# Editing a minibinder against an MscS channel protein

The target is the mechanosensitive ion channel MscS C-terminal domain-containing protein from the Bacteroidota/Chlorobiota group.

Target sequence: MLPEQRIRVELEIGVAYGIDLERATALLMEIIQKSDRVVPEPTPEVNVASLGDNAVVLQVLVWIDAPRGKRAVRDVIYRRALTRFAKADIEIPFPQRVVQMTDGTQSREE

Starting binder: MDLSIEELRRIQRLIRELKRRFSGKARNNLDVIDAELEKIIRKKEAGEDAEKIARIQAGLLDFMYQVYNMYLKKYFSQ

The predicted pose of the binder on its target:
């Protein structure tokens, strides 16, 4: 089989320092393997991309054969990762928002 | 934990030598360690916030330990 209309889909997921990265990686690979839209070649990757101020940044690379669908695939993988990581007690630090350089009520948004 | 620039450079050199012996995911993670060491060194040289740097150093050491356990340990056992 030749992958003719492969489109690379990339997403990043932050996880807390000190968590079991091997387990986090394995869970992400399971999510990917159950994703109908992800093609098996090129082989999906889960890598540590960088170390951020408050999180280890994991990069997920997958390929799809639909010319449109990158956003939907990213959303599904991310949502499933949130669920699976929560069940496995793998903390995903939420982006911190420093709200309010303005007068008035402080608010938080994600 | 607060490693000096000299100590960080020594560790970086060992990482660079070590990664020559591996490929695939092990090597990729050692490449990340190398790059993160360089970033920490540059932050220390620039005089950036010492508490922030120390926190990142601790995270890097934890990551190095996990890479060792995941990919390297069996090559150095016994």

Every structure and binding outcome here is a computational prediction, not a measurement.

## V32K

Problem: The starting binder has no reliable placement on the target, so the partners of its second-helix Val32 are unknown. Is V32K expected to keep, gain or lose binding?

Solution: Likely to lose binding. The variant cannot be placed either, so contacts offer no explanation. The starting design remains the current lead.

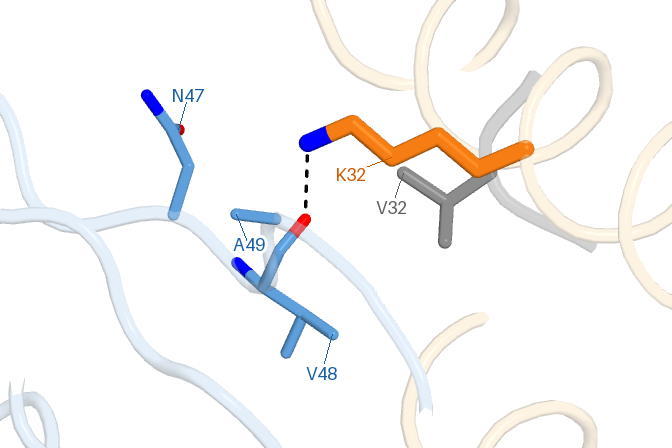
V32K near target Asn47, Val48 and Ala49, with the old side chain gray, the new one orange and target residues blue. Throughout, dashed lines are the polar contacts of just the one model drawn; the text follows the consensus of the predictions, so the two can differ.

## F63R

Problem: Binder Phe63, in the third helix, also has no assignable partners. What's the likely effect of F63R?

Solution: Likely a loss in binding. Trading an aromatic ring for a charge leaves the placement uncertain, and the edit is dropped.

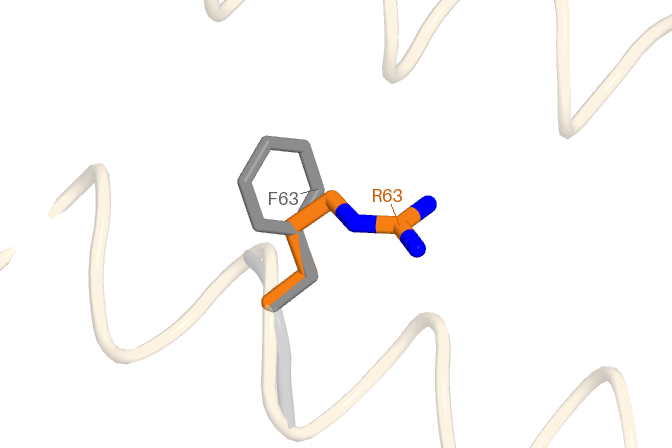
F63R, with the old binder overlaid on the new pose and no target residue close enough to draw.

## E36R

Problem: This edit reverses the charge of the binder's second-helix Glu36, whose contacts are unknown. Tighter or looser binding after E36R?

Solution: Tighter, by prediction, and this variant becomes the current lead. Arg36 rests against target Leu51 and Gly52, hydrogen-bonds to their backbones and forms a salt bridge with target Asp53. Removing a negative charge near that aspartate may help the binder settle.

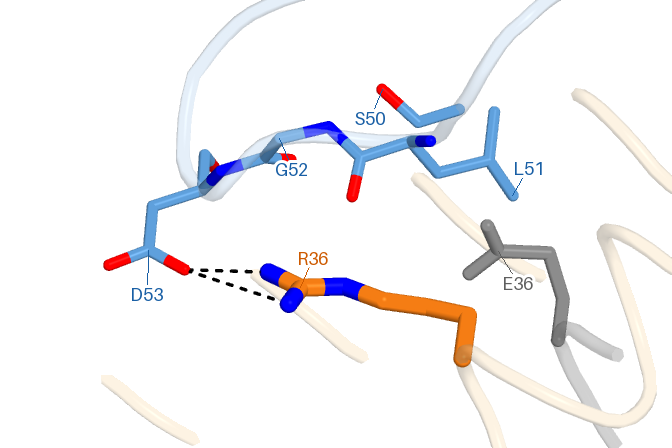
E36R beside target Ser50, Leu51, Gly52 and Asp53.

## S77E

Problem: Binder Ser77 lies in a loop without lasting target contact. Plainly, does S77E help or harm binding?

Solution: Neither, really, in the prediction. Glutamate finds no steady partner either, which probably explains the indifference. The current lead keeps serine.

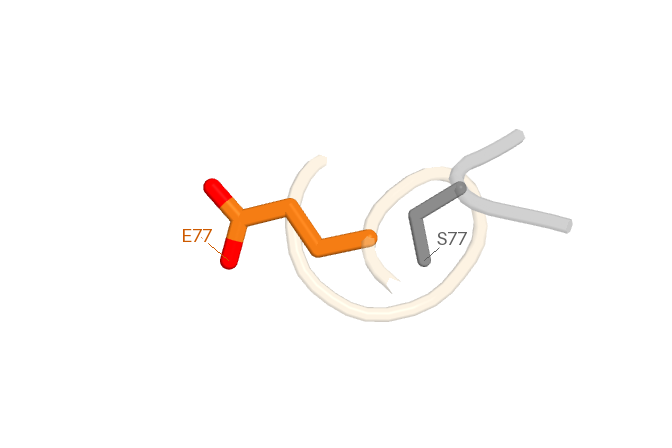
S77E, with no target residue close enough to draw.

## I56L

Problem: The binder's third-helix Ile56 leans against target Asp53. Is binding worse or better with I56L?

Solution: Predicted to be far worse, with no dependable placement, so Ile56 stays. Leucine merely moves a branch, suggesting that shape matters in these surroundings.

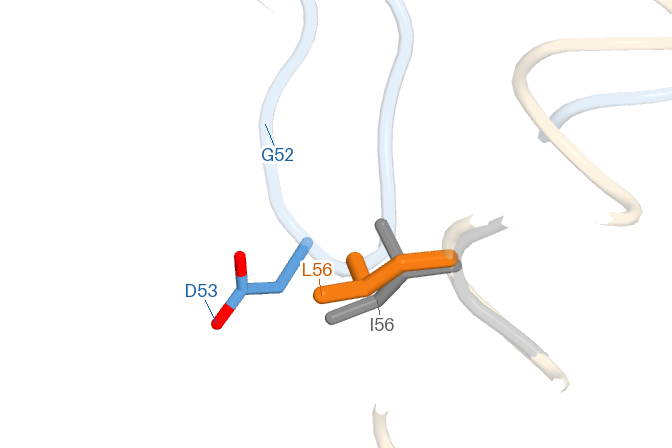
I56L overlaid on the earlier pose, near target Gly52 and Asp53.

## F63M

Problem: Binder Phe63 nestles against target Leu21, Val48 and Leu51 in the current lead. Does F63M reduce binding?

Solution: Yes, predicted binding falls sharply and the docking becomes uncertain. Flexible methionine is hydrophobic but probably cannot cover this patch as a flat ring does.

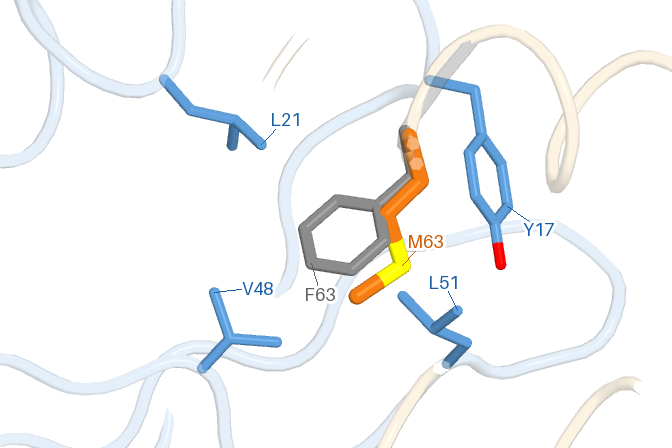
F63M on the earlier pose, with target Tyr17, Leu21, Val48 and Leu51.

## R36L

Problem: Binder Arg36 engages target Leu51, Gly52 and Asp53. Should we expect R36L to keep, gain or lose binding?

Solution: Likely to lose a great deal. No clear binding arrangement survives, perhaps because a branched, nonpolar side chain suits the target's backbone groups and aspartate poorly.

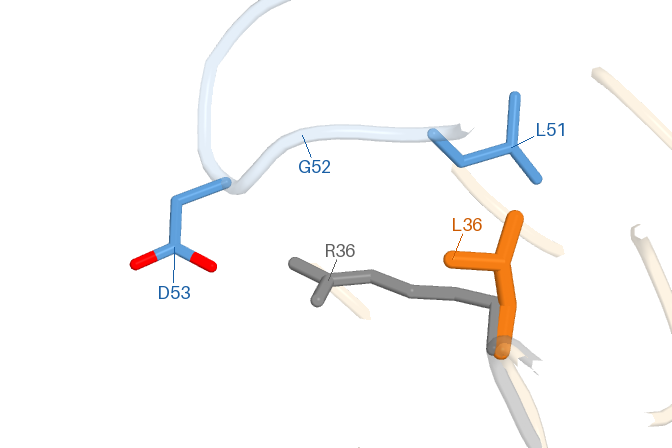
R36L on the earlier pose, beside target Leu51, Gly52 and Asp53.

## Q66N

Problem: The binder's third-helix Gln66 hydrogen-bonds to the backbone of target Ile19 and Leu21, and lies against Leu21. What's the likely effect of Q66N?

Solution: Likely a large loss in binding, with the placement in doubt. Asparagine keeps the amide but is one carbon shorter, so it may not reach those partners.

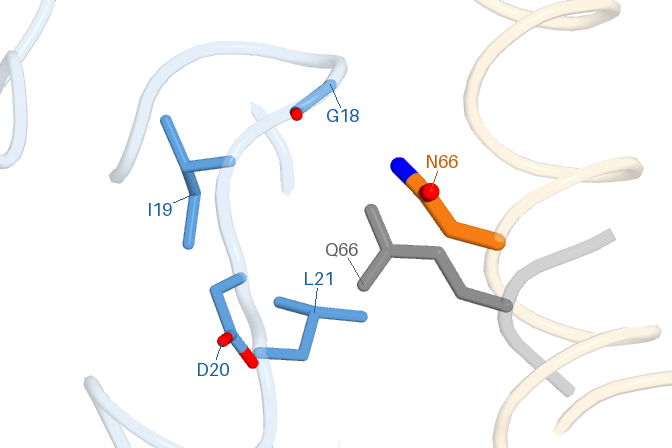
Q66N near target Gly18, Ile19, Asp20 and Leu21.

## K25L/F63E

Problem: The binder's second-helix Lys25 hydrogen-bonds to the backbone of target Val46, while Phe63 covers the hydrophobic patch. Tighter or looser after K25L/F63E?

Solution: Much looser in the prediction, without a settled position. Leucine cannot make lysine's hydrogen bond, and burying glutamate is costly. Either edit could be responsible.

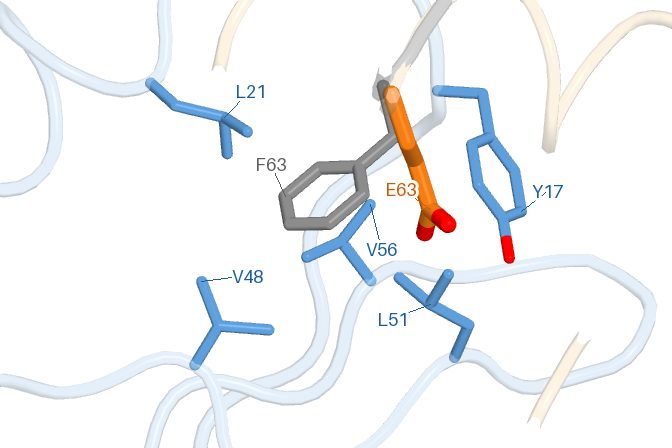
F63E on the earlier pose, among target residues including Leu21, Val48 and Leu51.

## F63Y

Problem: Tyrosine adds a hydroxyl to the binder ring touching target Leu21, Val48 and Leu51. Does F63Y help or harm binding?

Solution: It harms predicted binding severely, and the fit becomes unreliable. The patch may offer neither room nor a partner for the hydroxyl.

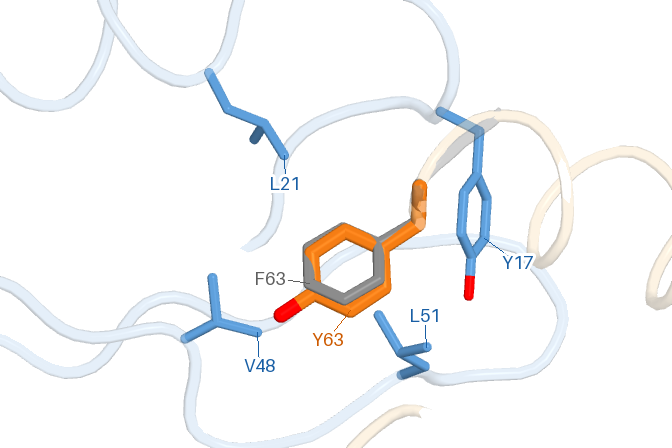
F63Y on the earlier pose, with target Tyr17, Leu21, Val48 and Leu51.

## F22Y/Q66N

Problem: Binder loop residue Phe22 has no consistent target contact, whereas Gln66 bonds to target Ile19 and Leu21. Is binding worse or better with F22Y/Q66N?

Solution: Far worse, as computed, with no trustworthy contacts. Q66N alone already causes a large loss, so the effect of F22Y remains unknown.

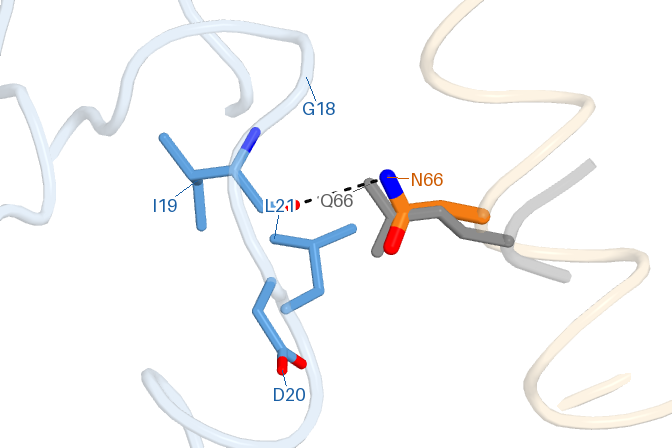
Q66N beside target Gly18, Ile19, Asp20 and Leu21.

## Q66L

Problem: Binder Gln66 both touches target Leu21 and bonds to the nearby backbone. Does Q66L reduce binding?

Solution: Yes, modelled binding drops steeply and the placement is unresolved. Leucine offers bulk without an amide, suggesting that packing alone is insufficient here.

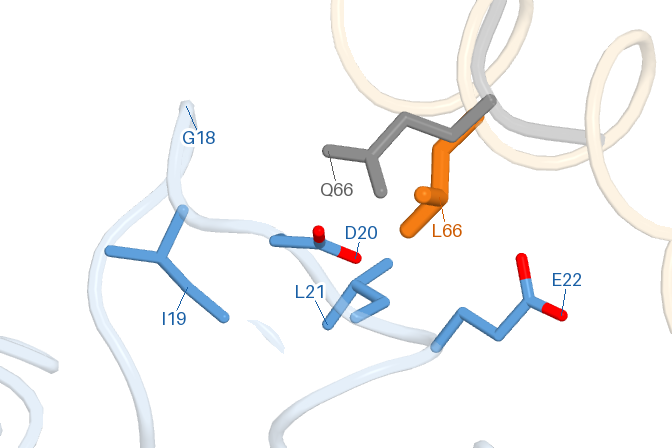
Q66L on the earlier pose, along target Gly18 through Glu22.

## K25E/R36K

Problem: Binder Lys25 bonds to target Val46, and binder Arg36 to target Leu51, Gly52 and Asp53. Is K25E/R36K expected to keep, gain or lose binding?

Solution: Likely to lose heavily, with no convincing docking. Glutamate cannot donate lysine's hydrogen bond, and lysine lacks arginine's broad bonding group, but their effects cannot be separated.

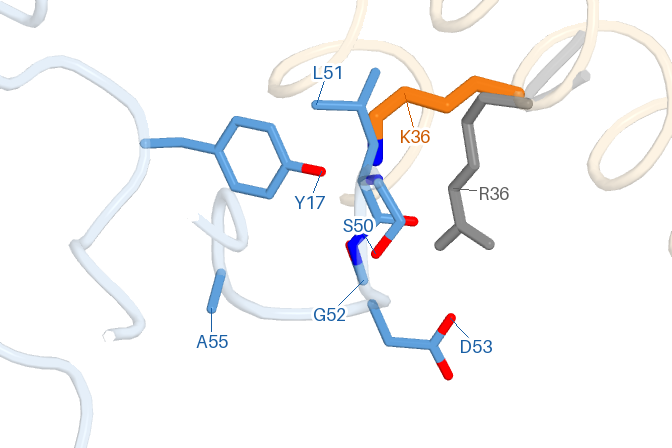
R36K on the earlier pose, near target residues including Leu51, Gly52 and Asp53.

## L60I/D62L

Problem: In the binder's third helix, Leu60 grazes target Tyr17 and Leu51, while Asp62 hydrogen-bonds to the backbone of target Gly18. What's the likely effect of L60I/D62L?

Solution: Likely a major loss in binding, leaving the orientation uncertain. Losing the aspartate's bond is a plausible cause, though isoleucine could also disturb the helix.

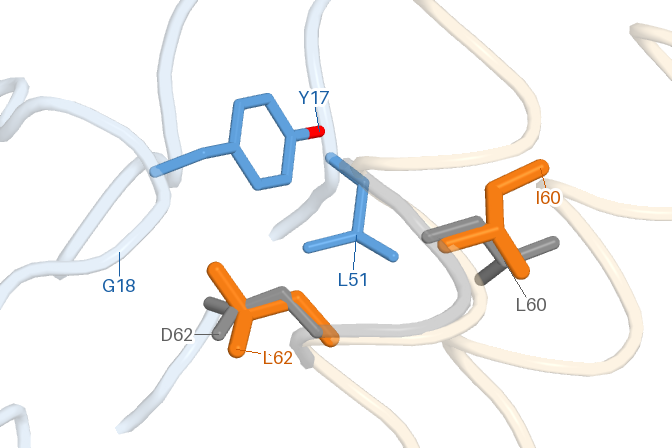
L60I/D62L on the earlier pose, with target Tyr17, Gly18 and Leu51.

## G59E

Problem: The binder's third-helix Gly59 just brushes target Tyr17. Tighter or looser binding after G59E?

Solution: Predicted to be far looser, with no secure placement. Glutamate may crowd a close approach or repel target Asp53.

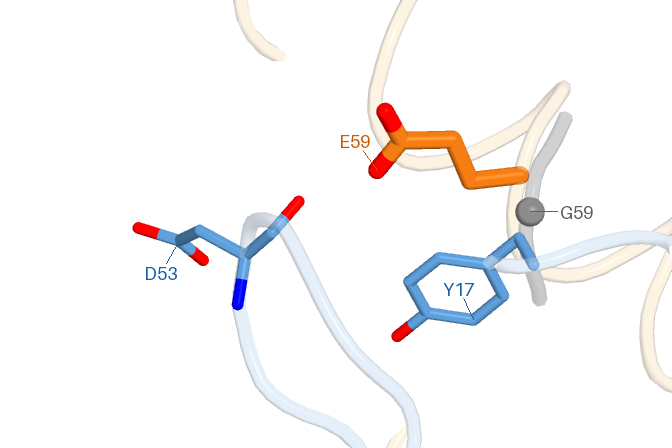
G59E near target Tyr17 and Asp53.

## F63L/Q66L

Problem: Binder Phe63 covers the hydrophobic patch, and Gln66 holds the adjacent target backbone. Plainly, does F63L/Q66L help or harm?

Solution: It greatly harms predicted binding, and contacts become unreliable. Q66L alone could account for that, so F63L cannot be judged. The current lead still carries only E36R.

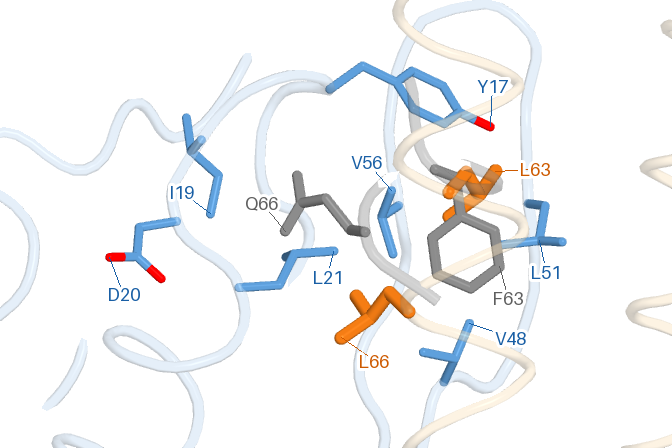
F63L/Q66L among target residues including Ile19, Leu21, Val48 and Leu51.

## R36S/I56L

Problem: Binder Arg36 engages target Leu51, Gly52 and Asp53, and binder Ile56 touches that same aspartate. Is binding worse or better with R36S/I56L?

Solution: Better, by prediction, and this variant becomes the current lead. Ser36 sits against target Leu51 and Leu56 against target Asp53. Arginine's bonds disappear, but binder Lys39 gains a hydrogen bond to the Leu51 backbone.

Leu56 fares badly alongside Arg36, so these positions appear coupled. Small, polar serine may leave room for Leu56 and Lys39 to settle, although R36S alone is untested.

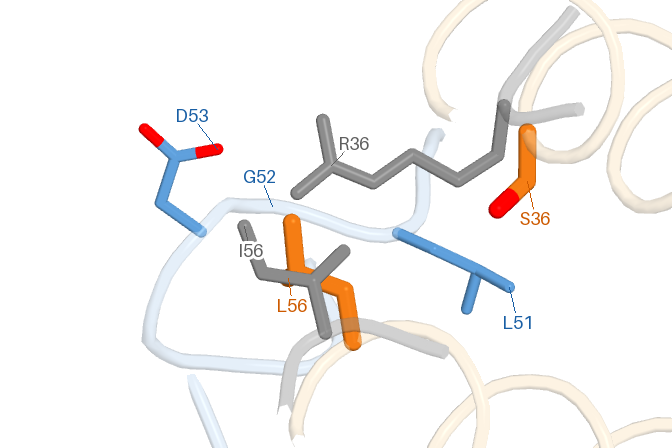
R36S/I56L beside target Leu51, Gly52 and Asp53.

## A54L

Problem: The binder's third-helix Ala54 makes no persistent target contact. Does A54L reduce binding?

Solution: No, it increases predicted binding, and the edit is kept. Leu54 has no steady target partner either, so contacts do not explain the gain.

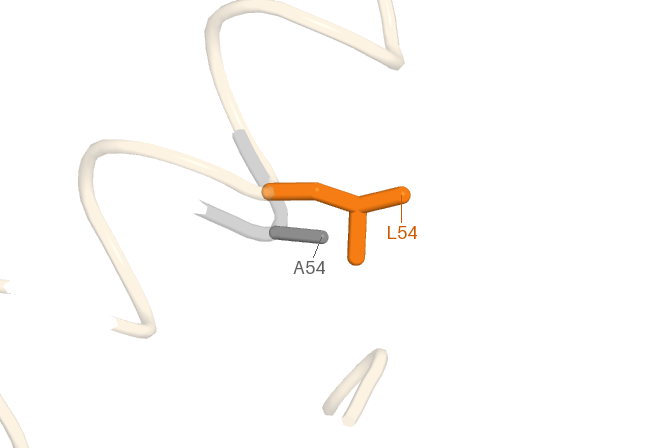
A54L, with no target residue close enough to draw.

## What this target wants from a binder

The best design overall carries E36S/A54L/I56L relative to the start, with a confidently modelled interface and far better predicted binding.

Final binder: MDLSIEELRRIQRLIRELKRRFSGKARNNLDVIDASLEKIIRKKEAGEDAEKILRLQAGLLDFMYQVYNMYLKKYFSQ

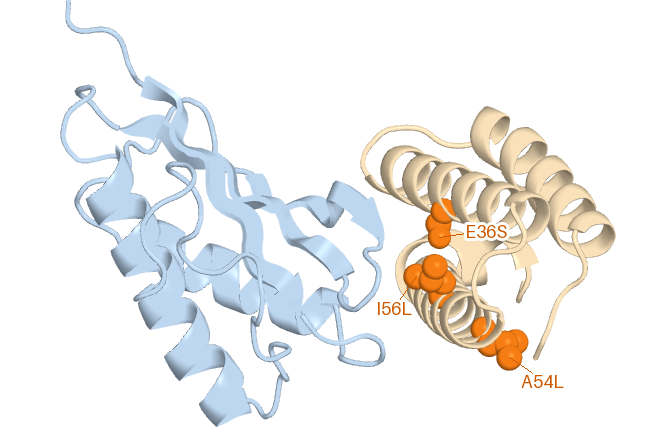
The final complex, with the target pale blue, the binder pale orange and side chains that differ from the start as orange spheres.

The predictions favor a hydrophobic center: binder Phe63 against target Leu21, Val48 and Leu51, and binder Val32 against target Val48, Ser50 and Leu51.

Around it, they favor polar side chains that reach the target's backbone. Binder Gln66 bonds to target Ile19 and Leu21, Asp62 to target Gly18, Lys39 to target Leu51, and Lys25 to target Val46. Lys25 also bonds to target Asn47, and binder Met70 rests against target Glu22.

Near target Leu51 and Asp53, the preferred binder pair is Ser36 with Leu56, ahead of Arg36 with Ile56. Leucine is also favored at binder position 54, for unclear reasons.

In the binder, the predictions argue against replacing Phe63, even with tyrosine or methionine, shortening Gln66 or removing its amide, placing leucine at 36 or glutamate at 59, and pairing Leu56 with Arg36.